An aspartate on a helix of the target, acylphosphatase, stood out in the site: it formed a salt bridge with an arginine of the starting nanobody (VHH).

Target sequence: MEKIRKHIIFRGSVQGVGFRYTAYYAAQQYGVSGWVRNLYDGSVEAEFEGTQADIDSTVACIDNGRFIRIESMEVERIPTEGGSVFSIR

Starting nanobody sequence: QLQLQESGPGLVKPSETLSLTCTVSGGSISISFVRWGWIRQPPGKGLEWIGHIFLAEFRKYEPSLENRVTISVDTSKNQFSLKLSSVTAADTAVYYCARIDLLAGSTHRGQGTLVTVSS

A model of the two together, with the target as the first chain:
């Protein structure tokens, strides 16, 4: 299936709750590359590259984190980069 | 136009299982970045989140209820359901199903159905 890349801003109770580590392990589970980082305004920014199904599963797995409360997301499709690594920035 | 309709018995005996179905019309239940959930309002109290399901797979429940609650999805019927076991009078409430749209940051809920737990 075709790989795509998405840029996502997550808002809510998303910092200080294990979000970045949850995203790292979810991305490993579903073979998604990209990165995740905290922003100074309290949101979390990420890029995910993979199939649409794998990206959706990665986000759903993050959303299932016990202390994570995603209230909204801003999603934009961006060009793929072809990487194989998911990192915490 | 999106519509959510709760259905199920309005009267449930103590210790039995409360069972409700939400039928979704005007939109697919299989849409990305949408949670499908249940909330309730006990008489004279505020709204209480019960739980939700995401991508027909990932379930998250209110911790105080998680041993008694199950949320299921039937995508072929465009429906999702609630089962709450071992009910007591404290479970008497108006129950709402809801669509929680993470992209819009909004919640659309049904009209609600009163479920009374009584002998």
């Amino acid at each position: 299936m075709e790989k795509i890349r998405k840029h996502i801003i997550f808002r809510g109770s998303v910092q200080g709750v294990g979000f970045r580590y949850t995203a790292y392990y979810a991305a490993q589970q579903y073979g998604v590359s990209g990165w995740v980082r905290n922003l100074y305004d309290g949101s979390v920014e990420a890029e995910f590259e993979g199939t649409q199904a794998d990206i959706d599963s990665t986000v759903a797995c993050i959303d299932n984190g016990r202390f994570i409360r995603i209230e909204s997301m801003e999603v934009e499709r961006i060009p793929t980069e072809g990487g194989s690594v998911f990192s915490i920035r | 136009q999106l519509q959510l309709q709760e259905s199920g018995p309005g009267l449930v005996k103590p210790s039995e299982t409360l069972s409700l179905t939400c039928t979704v019309s005007g939109g697919s239940i299989s849409i990305s970045f949408v949670r499908w959930g249940w909330i309730r309002q006990p008489p004279g109290k505020g709204l209480e989140w019960i739980g939700h399901i995401f991508l027909a797979e990932f379930r998250k429940y209110e911790p105080s209820l998680e041993n008694r609650v199950t949320i299921s999805v039937d995508t072929s019927k465009n429906q999702f359901s609630l089962k709450l076991s071992s009910v007591t009078a404290a479970d008497t409430a108006v129950y709402y199903c809801a669509r929680i749209d993470l992209l819009a940051g909004s919640t659309h809920r049904g009209q609600g159905t009163l479920v009374t737990v009584s002998s």

This aspartate, target D63, lay between a helical face (D56, V59, A60) and a loop leading into a strand (I70, M73, V75). Numbering is sequential along each chain and follows no antibody scheme. All structures were predicted, and every effect was computed from the modelled interface rather than measured. Each step mutated the best nanobody so far, called the parent sequence.

## Step 1: R35E and L55F

Binder R35 formed the salt bridge with target D63 and hydrogen-bonded to the backbone of target I70, while binder L55 rested on target D56 and A60. When binding was assessed, the variant was predicted to bind far less strongly than the parent sequence. It could not be placed reliably, probably because glutamate set a negative charge against D63, although L55F may have contributed.

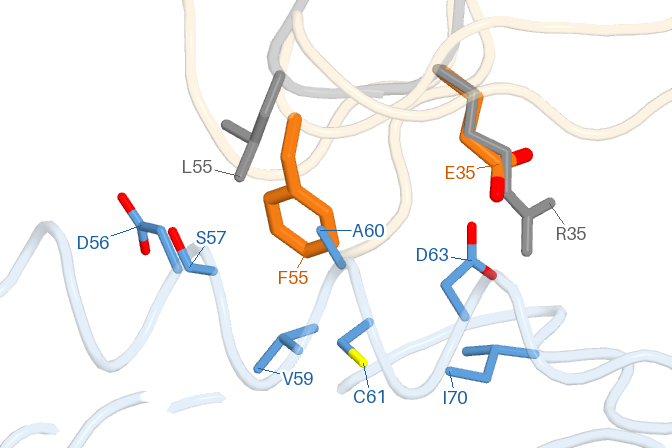
L55F and R35E laid onto the parent pose, with old side chains gray, new ones orange and target residues, including D56, A60, D63 and I70, blue. The close-ups each come from a single predicted structure, whose polar contacts are dashed; some don't hold up in repeat predictions, and the text doesn't count them.

## Step 2: R35W, L55S and K60S

Binder R35 and L55 were mutated along with K60, which hydrogen-bonded to the target backbone at D63, G65 and I68. The variant was modelled as a far weaker binder than the parent sequence. No dependable pose emerged. Tryptophan cannot form a salt bridge, and serine was probably too short to reach the loop.

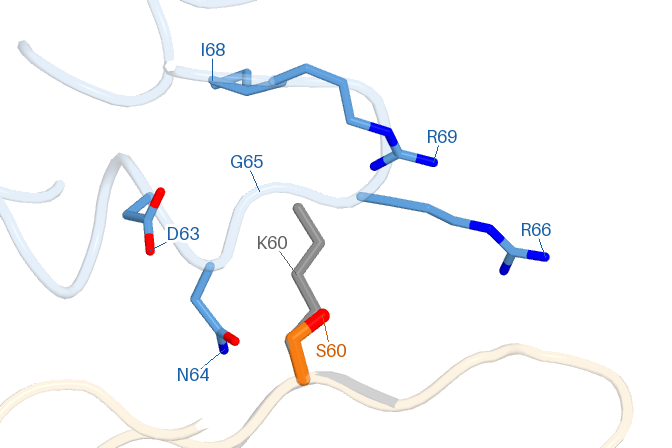
K60S laid onto the parent pose near target D63, G65 and I68.

## Step 3: S32G and L102R

Binder S32 hydrogen-bonded to target D56, and binder L102 lay against target M73, their backbones joined by a hydrogen bond. Predicted binding by the variant trailed far behind that of the parent sequence. Its position on the target was uncertain. Either the lost hydroxyl or the charge brought to a nonpolar contact could have been responsible.

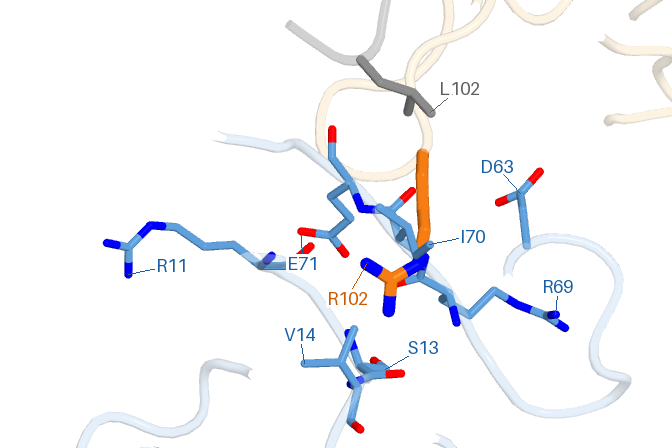
L102R laid onto the parent pose near target R69, I70 and E71.

## Step 4: L55W and L102R

Binder L55 covered target D56 and A60, and binder L102 met target M73. On assessment, the variant was expected to bind far less strongly than the parent sequence. No reliable complex was obtained. The recurrence of L102R suggested that arginine suited the strand poorly, but tryptophan might also have crowded the helix.

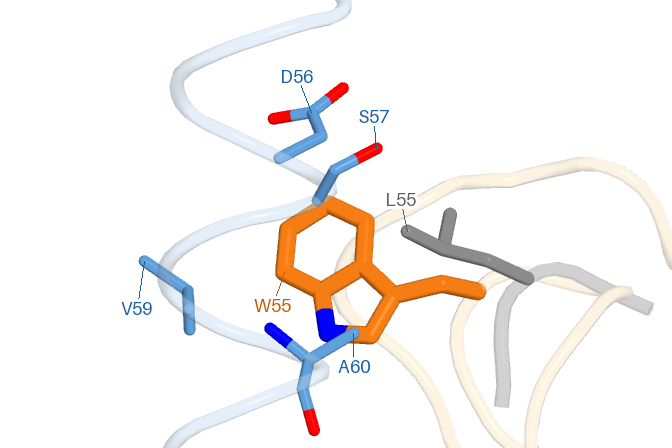
L55W laid onto the parent pose near target D56, S57 and A60.

## Step 5: I31E, R59T and L103V

Binder I31 had no consistent target contact, R59 grazed target N64, and L103 packed against target M73 and V75. The variant was predicted to be a far stronger binder than the parent sequence, and all three mutations were carried forward.

E31 still lacked a steady partner, T59 still grazed N64, and V103 touched M73 and V75 only lightly. Binder F58 and K60 gained packing against target N64, perhaps through a small shift in pose. The mutated residues' own contacts did not explain the gain.

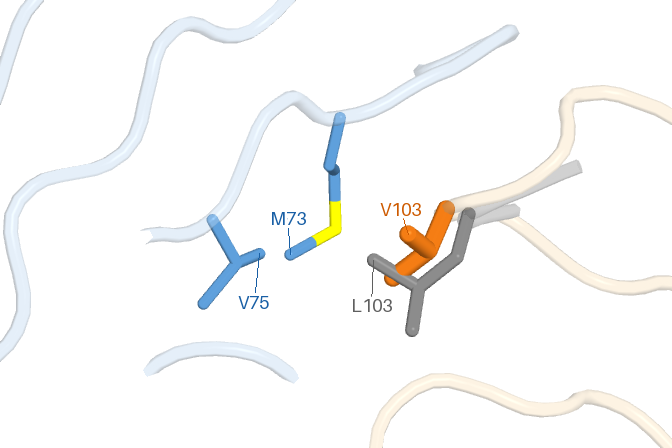
L103V beside target M73 and V75.

## Step 6: F33A, L55R and F58V

In the new parent, binder F33 contacted target K6, V59, M73 and V75. Binder L55 met target D56, S57 and A60, and binder F58 met target A60, C61 and N64. Computed binding by the variant fell far short of that of the parent sequence. The pose was unresolved, plausibly because two aromatic rings were removed while a nonpolar contact became charged.

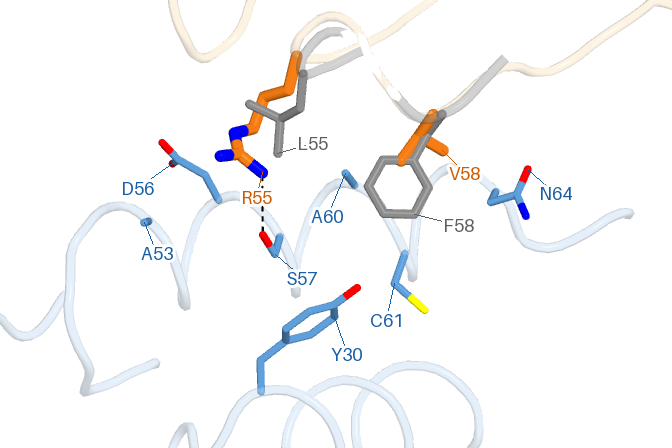
L55R and F58V laid onto the parent pose near target D56, S57, A60 and C61.

## Step 7: S32N and K60R

Binder S32 hydrogen-bonded to target D56, while binder K60 bonded to the target backbone at D63 and G65 and leaned on N64. The variant was predicted to bind the target far less strongly than the parent sequence. N32 lost the hydrogen bond and only brushed target Q52 and D56, whereas R60 bonded to the target backbone at D63, G65 and I68. This pointed to S32N as the likelier cause, though it was not tested alone.

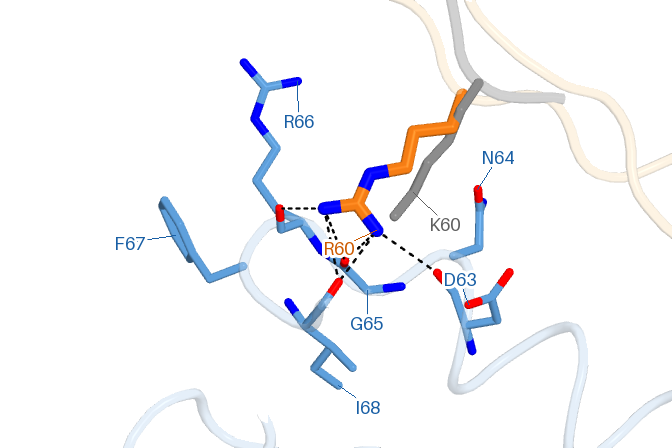
K60R beside target D63, N64, G65 and I68.

## Step 8: F33Y and F54M

Binder F33 sat among target K6, V59, M73 and V75, and binder F54 lay over target A60 and D63. The variant was modelled as a far stronger binder than the parent sequence, and both mutations were kept.

Y33 retained the ring's contacts, added packing against target D56 and hydrogen-bonded to target K6 and D56. M54 touched only A60. Binder F58 gained contact with target S57, and binder K60 lost its packing against target N64. The tyrosine hydroxyl probably suited the charged rim of this nonpolar patch, although its effect was not separated from that of F54M.

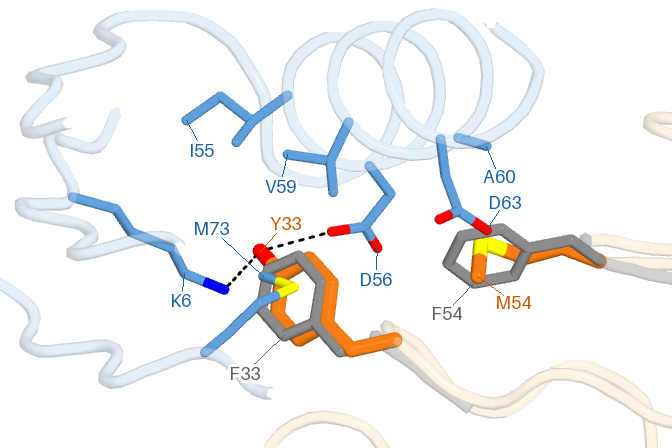
F33Y and F54M beside target K6, D56, V59, A60, D63 and M73.

## Step 9: I29V, T59I and V103L

Binder I29 had no stable target contact, T59 grazed target N64, and V103 lightly touched target M73 and V75. Predicted binding by the variant resembled that of the parent sequence, which was retained. V29 remained without a partner, I59 made a backbone hydrogen bond to N64, and L103 packed against M73 and V75 while binder Y33 lost contact with V75. These changes may have offset one another.

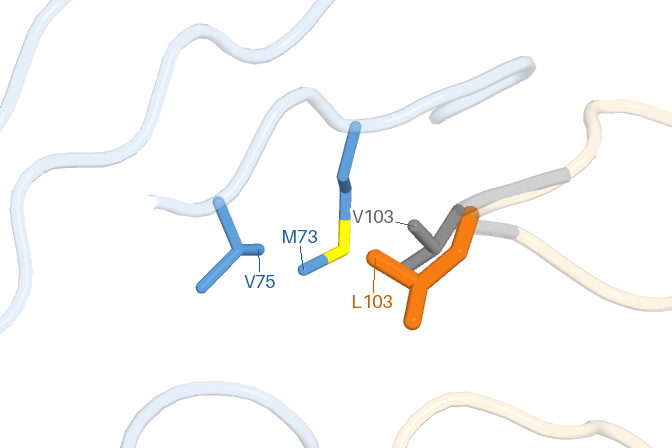
V103L beside target M73 and V75.

## Step 10: R35D and L55I

Binder R35 still engaged target D63 and I70, and binder L55 rested on target D56 and A60. When assessed, the variant was computed to bind far less strongly than the parent sequence. It had no trustworthy pose. As in step 1, an acidic residue probably repelled D63, obscuring any effect at position 55.

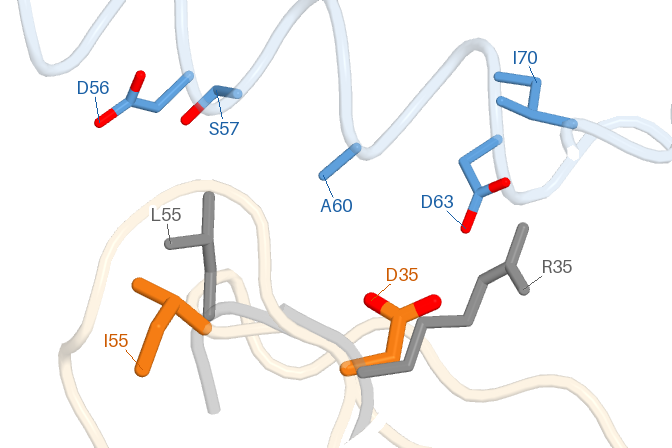
L55I and R35D laid onto the parent pose near target D56, A60, D63 and I70.

## Step 11: S32T and F58M

Binder S32 hydrogen-bonded to target D56, and binder F58 spanned target S57, A60 and C61. The variant was predicted to be a far weaker binder than the parent sequence. T32 touched D56 without the hydrogen bond, and M58 kept A60 and C61 but lost S57. Threonine's methyl group may have misaligned its hydroxyl, and methionine probably covered the helix less fully.

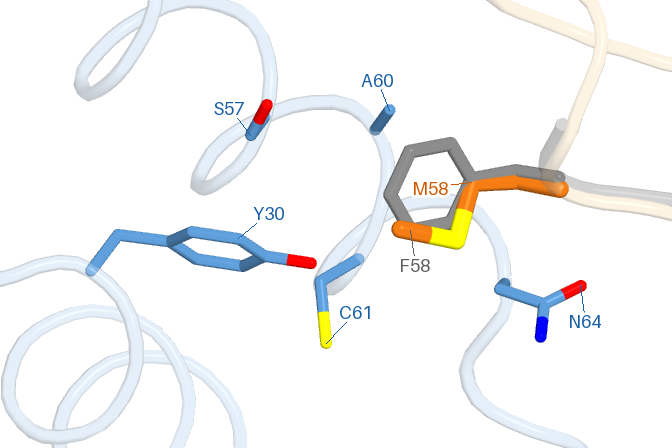
F58M beside target S57, A60 and C61.

## Step 12: Y33W, R35H and L102Y

Binder Y33 bridged target K6 and D56, R35 engaged target D63 and I70, and L102 paired with target M73. Modelled binding by the variant lagged far behind that of the parent sequence.

W33 reached target I8 and kept the bond to D56 but lost K6. H35 made only a hydrogen bond to D63. Y102 kept the M73 contacts and added I70, while binder F58 lost target S57 and C61. The added packing apparently could not replace the salt bridge and other lost contacts.

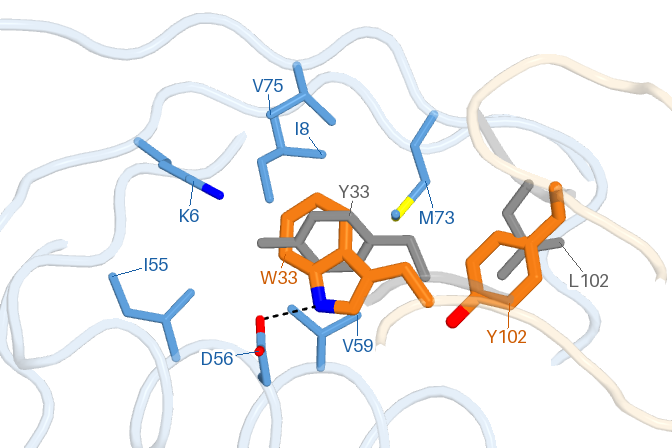
Y33W and L102Y beside target K6, I8, D56 and M73.

## Step 13: M54L and V103L

Binder M54 lay on target A60, and binder V103 skimmed target M73 and V75. The variant was expected to bind less strongly than the parent sequence. L54 added target D63, L103 packed against M73 and V75, and binder L102 reached target I70. However, Y33 lost target V75 and F58 lost target S57. Since V103L had been tolerated in step 9, M54L seemed the likelier cause.

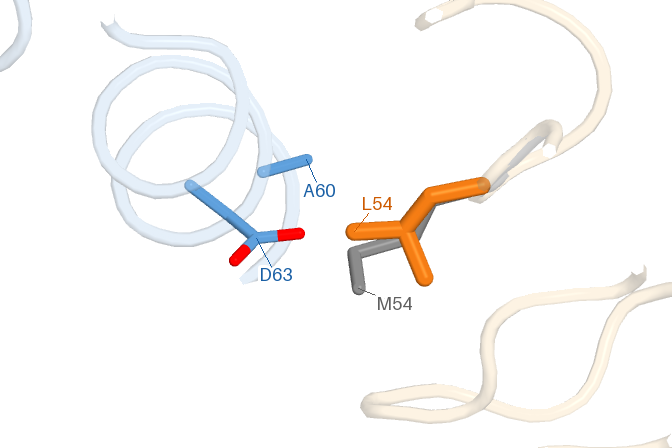
M54L beside target A60 and D63.

## Step 14: Y33F, M54L and V103F

Binder Y33 hydrogen-bonded to target K6 and D56, M54 met target A60, and V103 skimmed target M73 and V75. The variant was computed to be a far weaker binder than the parent sequence. F33 touched only target V59 and M73, and L54 again added target D63. F103 packed against V75 and formed a backbone hydrogen bond with M73. The larger decline than in step 13 was consistent with a role for the tyrosine hydroxyl, although position 103 also differed.

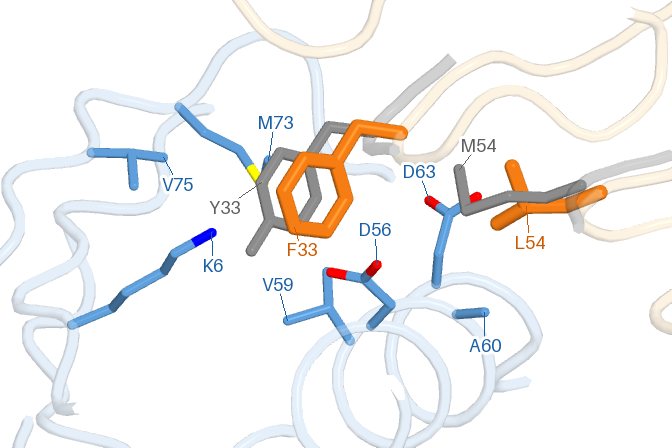
Y33F and M54L beside target K6, D56, A60, D63 and M73.

## Step 15: H52N, M54I and F58Y

Binder H52 grazed target D63, M54 met target A60, and F58 covered target S57, A60 and C61. Predicted binding by the variant trailed that of the parent sequence. N52 had no steady contact, and I54 touched A60 and D63. Y58 hydrogen-bonded to target Y30 and packed against target A60 and N64, giving up S57 and C61. That shift, or a branched side chain beside D63, may have outweighed the new bond.

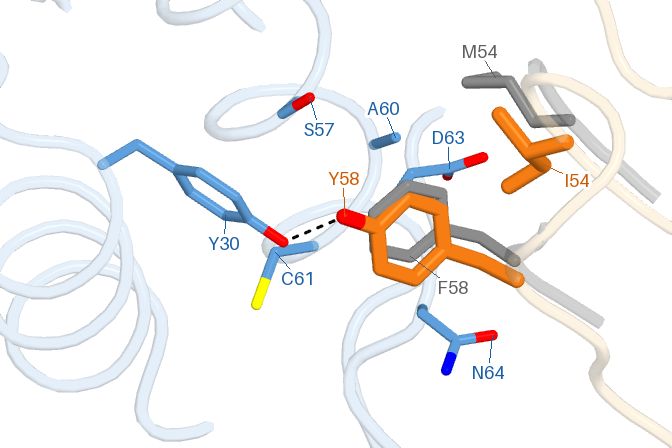
F58Y and M54I beside target Y30, A60, D63 and N64.

## Step 16: Y33V, F58W and V103I

Binder Y33 bonded to target K6 and D56 over the nonpolar patch, F58 covered target S57, A60 and C61, and V103 skimmed target M73 and V75. The variant was predicted to bind far less strongly than the parent sequence. V33 reached only M73, W58 exchanged S57 for target N64, and I103 packed against M73 and V75. Valine was probably too small to replace tyrosine, and added contacts from binder S32 and T59 did not appear to compensate.

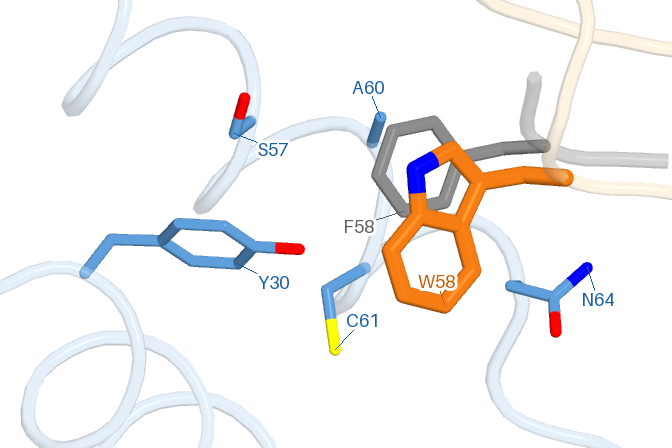
F58W beside target S57, A60, C61 and N64.

## Final design and target preferences

The best design came from step 8 and carried I31E, F33Y, F54M, R59T and L103V. It was predicted to bind far more strongly than the starting nanobody, with a confidently modelled interface.

Final sequence: QLQLQESGPGLVKPSETLSLTCTVSGGSISESYVRWGWIRQPPGKGLEWIGHIMLAEFTKYEPSLENRVTISVDTSKNQFSLKLSSVTAADTAVYYCARIDLVAGSTHRGQGTLVTVSS

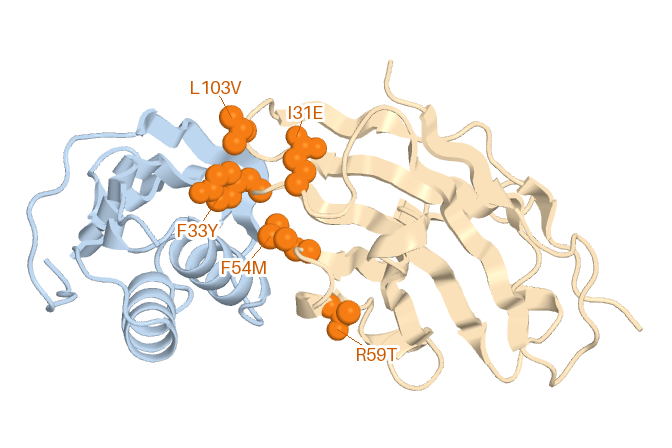
The whole final complex, with the target pale blue, the binder pale orange and side chains that differ from the start shown as orange spheres.

Because mutations always came in groups, preferences at single positions remained inferences. The predictions favored a binder that matched the target's polar groups: arginine at 35 for target D63, serine at 32 for target D56, and a long basic side chain at 60 for the loop backbone. At 33 they favored tyrosine, whose ring covered target V59, M73 and V75 while its hydroxyl could reach K6 and D56.

Around target A60, the favored binder side chains were nonpolar: flexible methionine at 54, leucine at 55 and phenylalanine at 58. Leucine at 102 held target M73 through both backbone and side chain. Valine sufficed at 103, where larger residues added contact without evident benefit.

The predictions argued against variants that replaced binder R35, altered S32, shrank or enlarged the ring at 33, or put arginine at 55 or 102. Extra packing did not rescue variants that gave up the salt bridge to target D63 or the hydrogen bonds to target K6 and D56.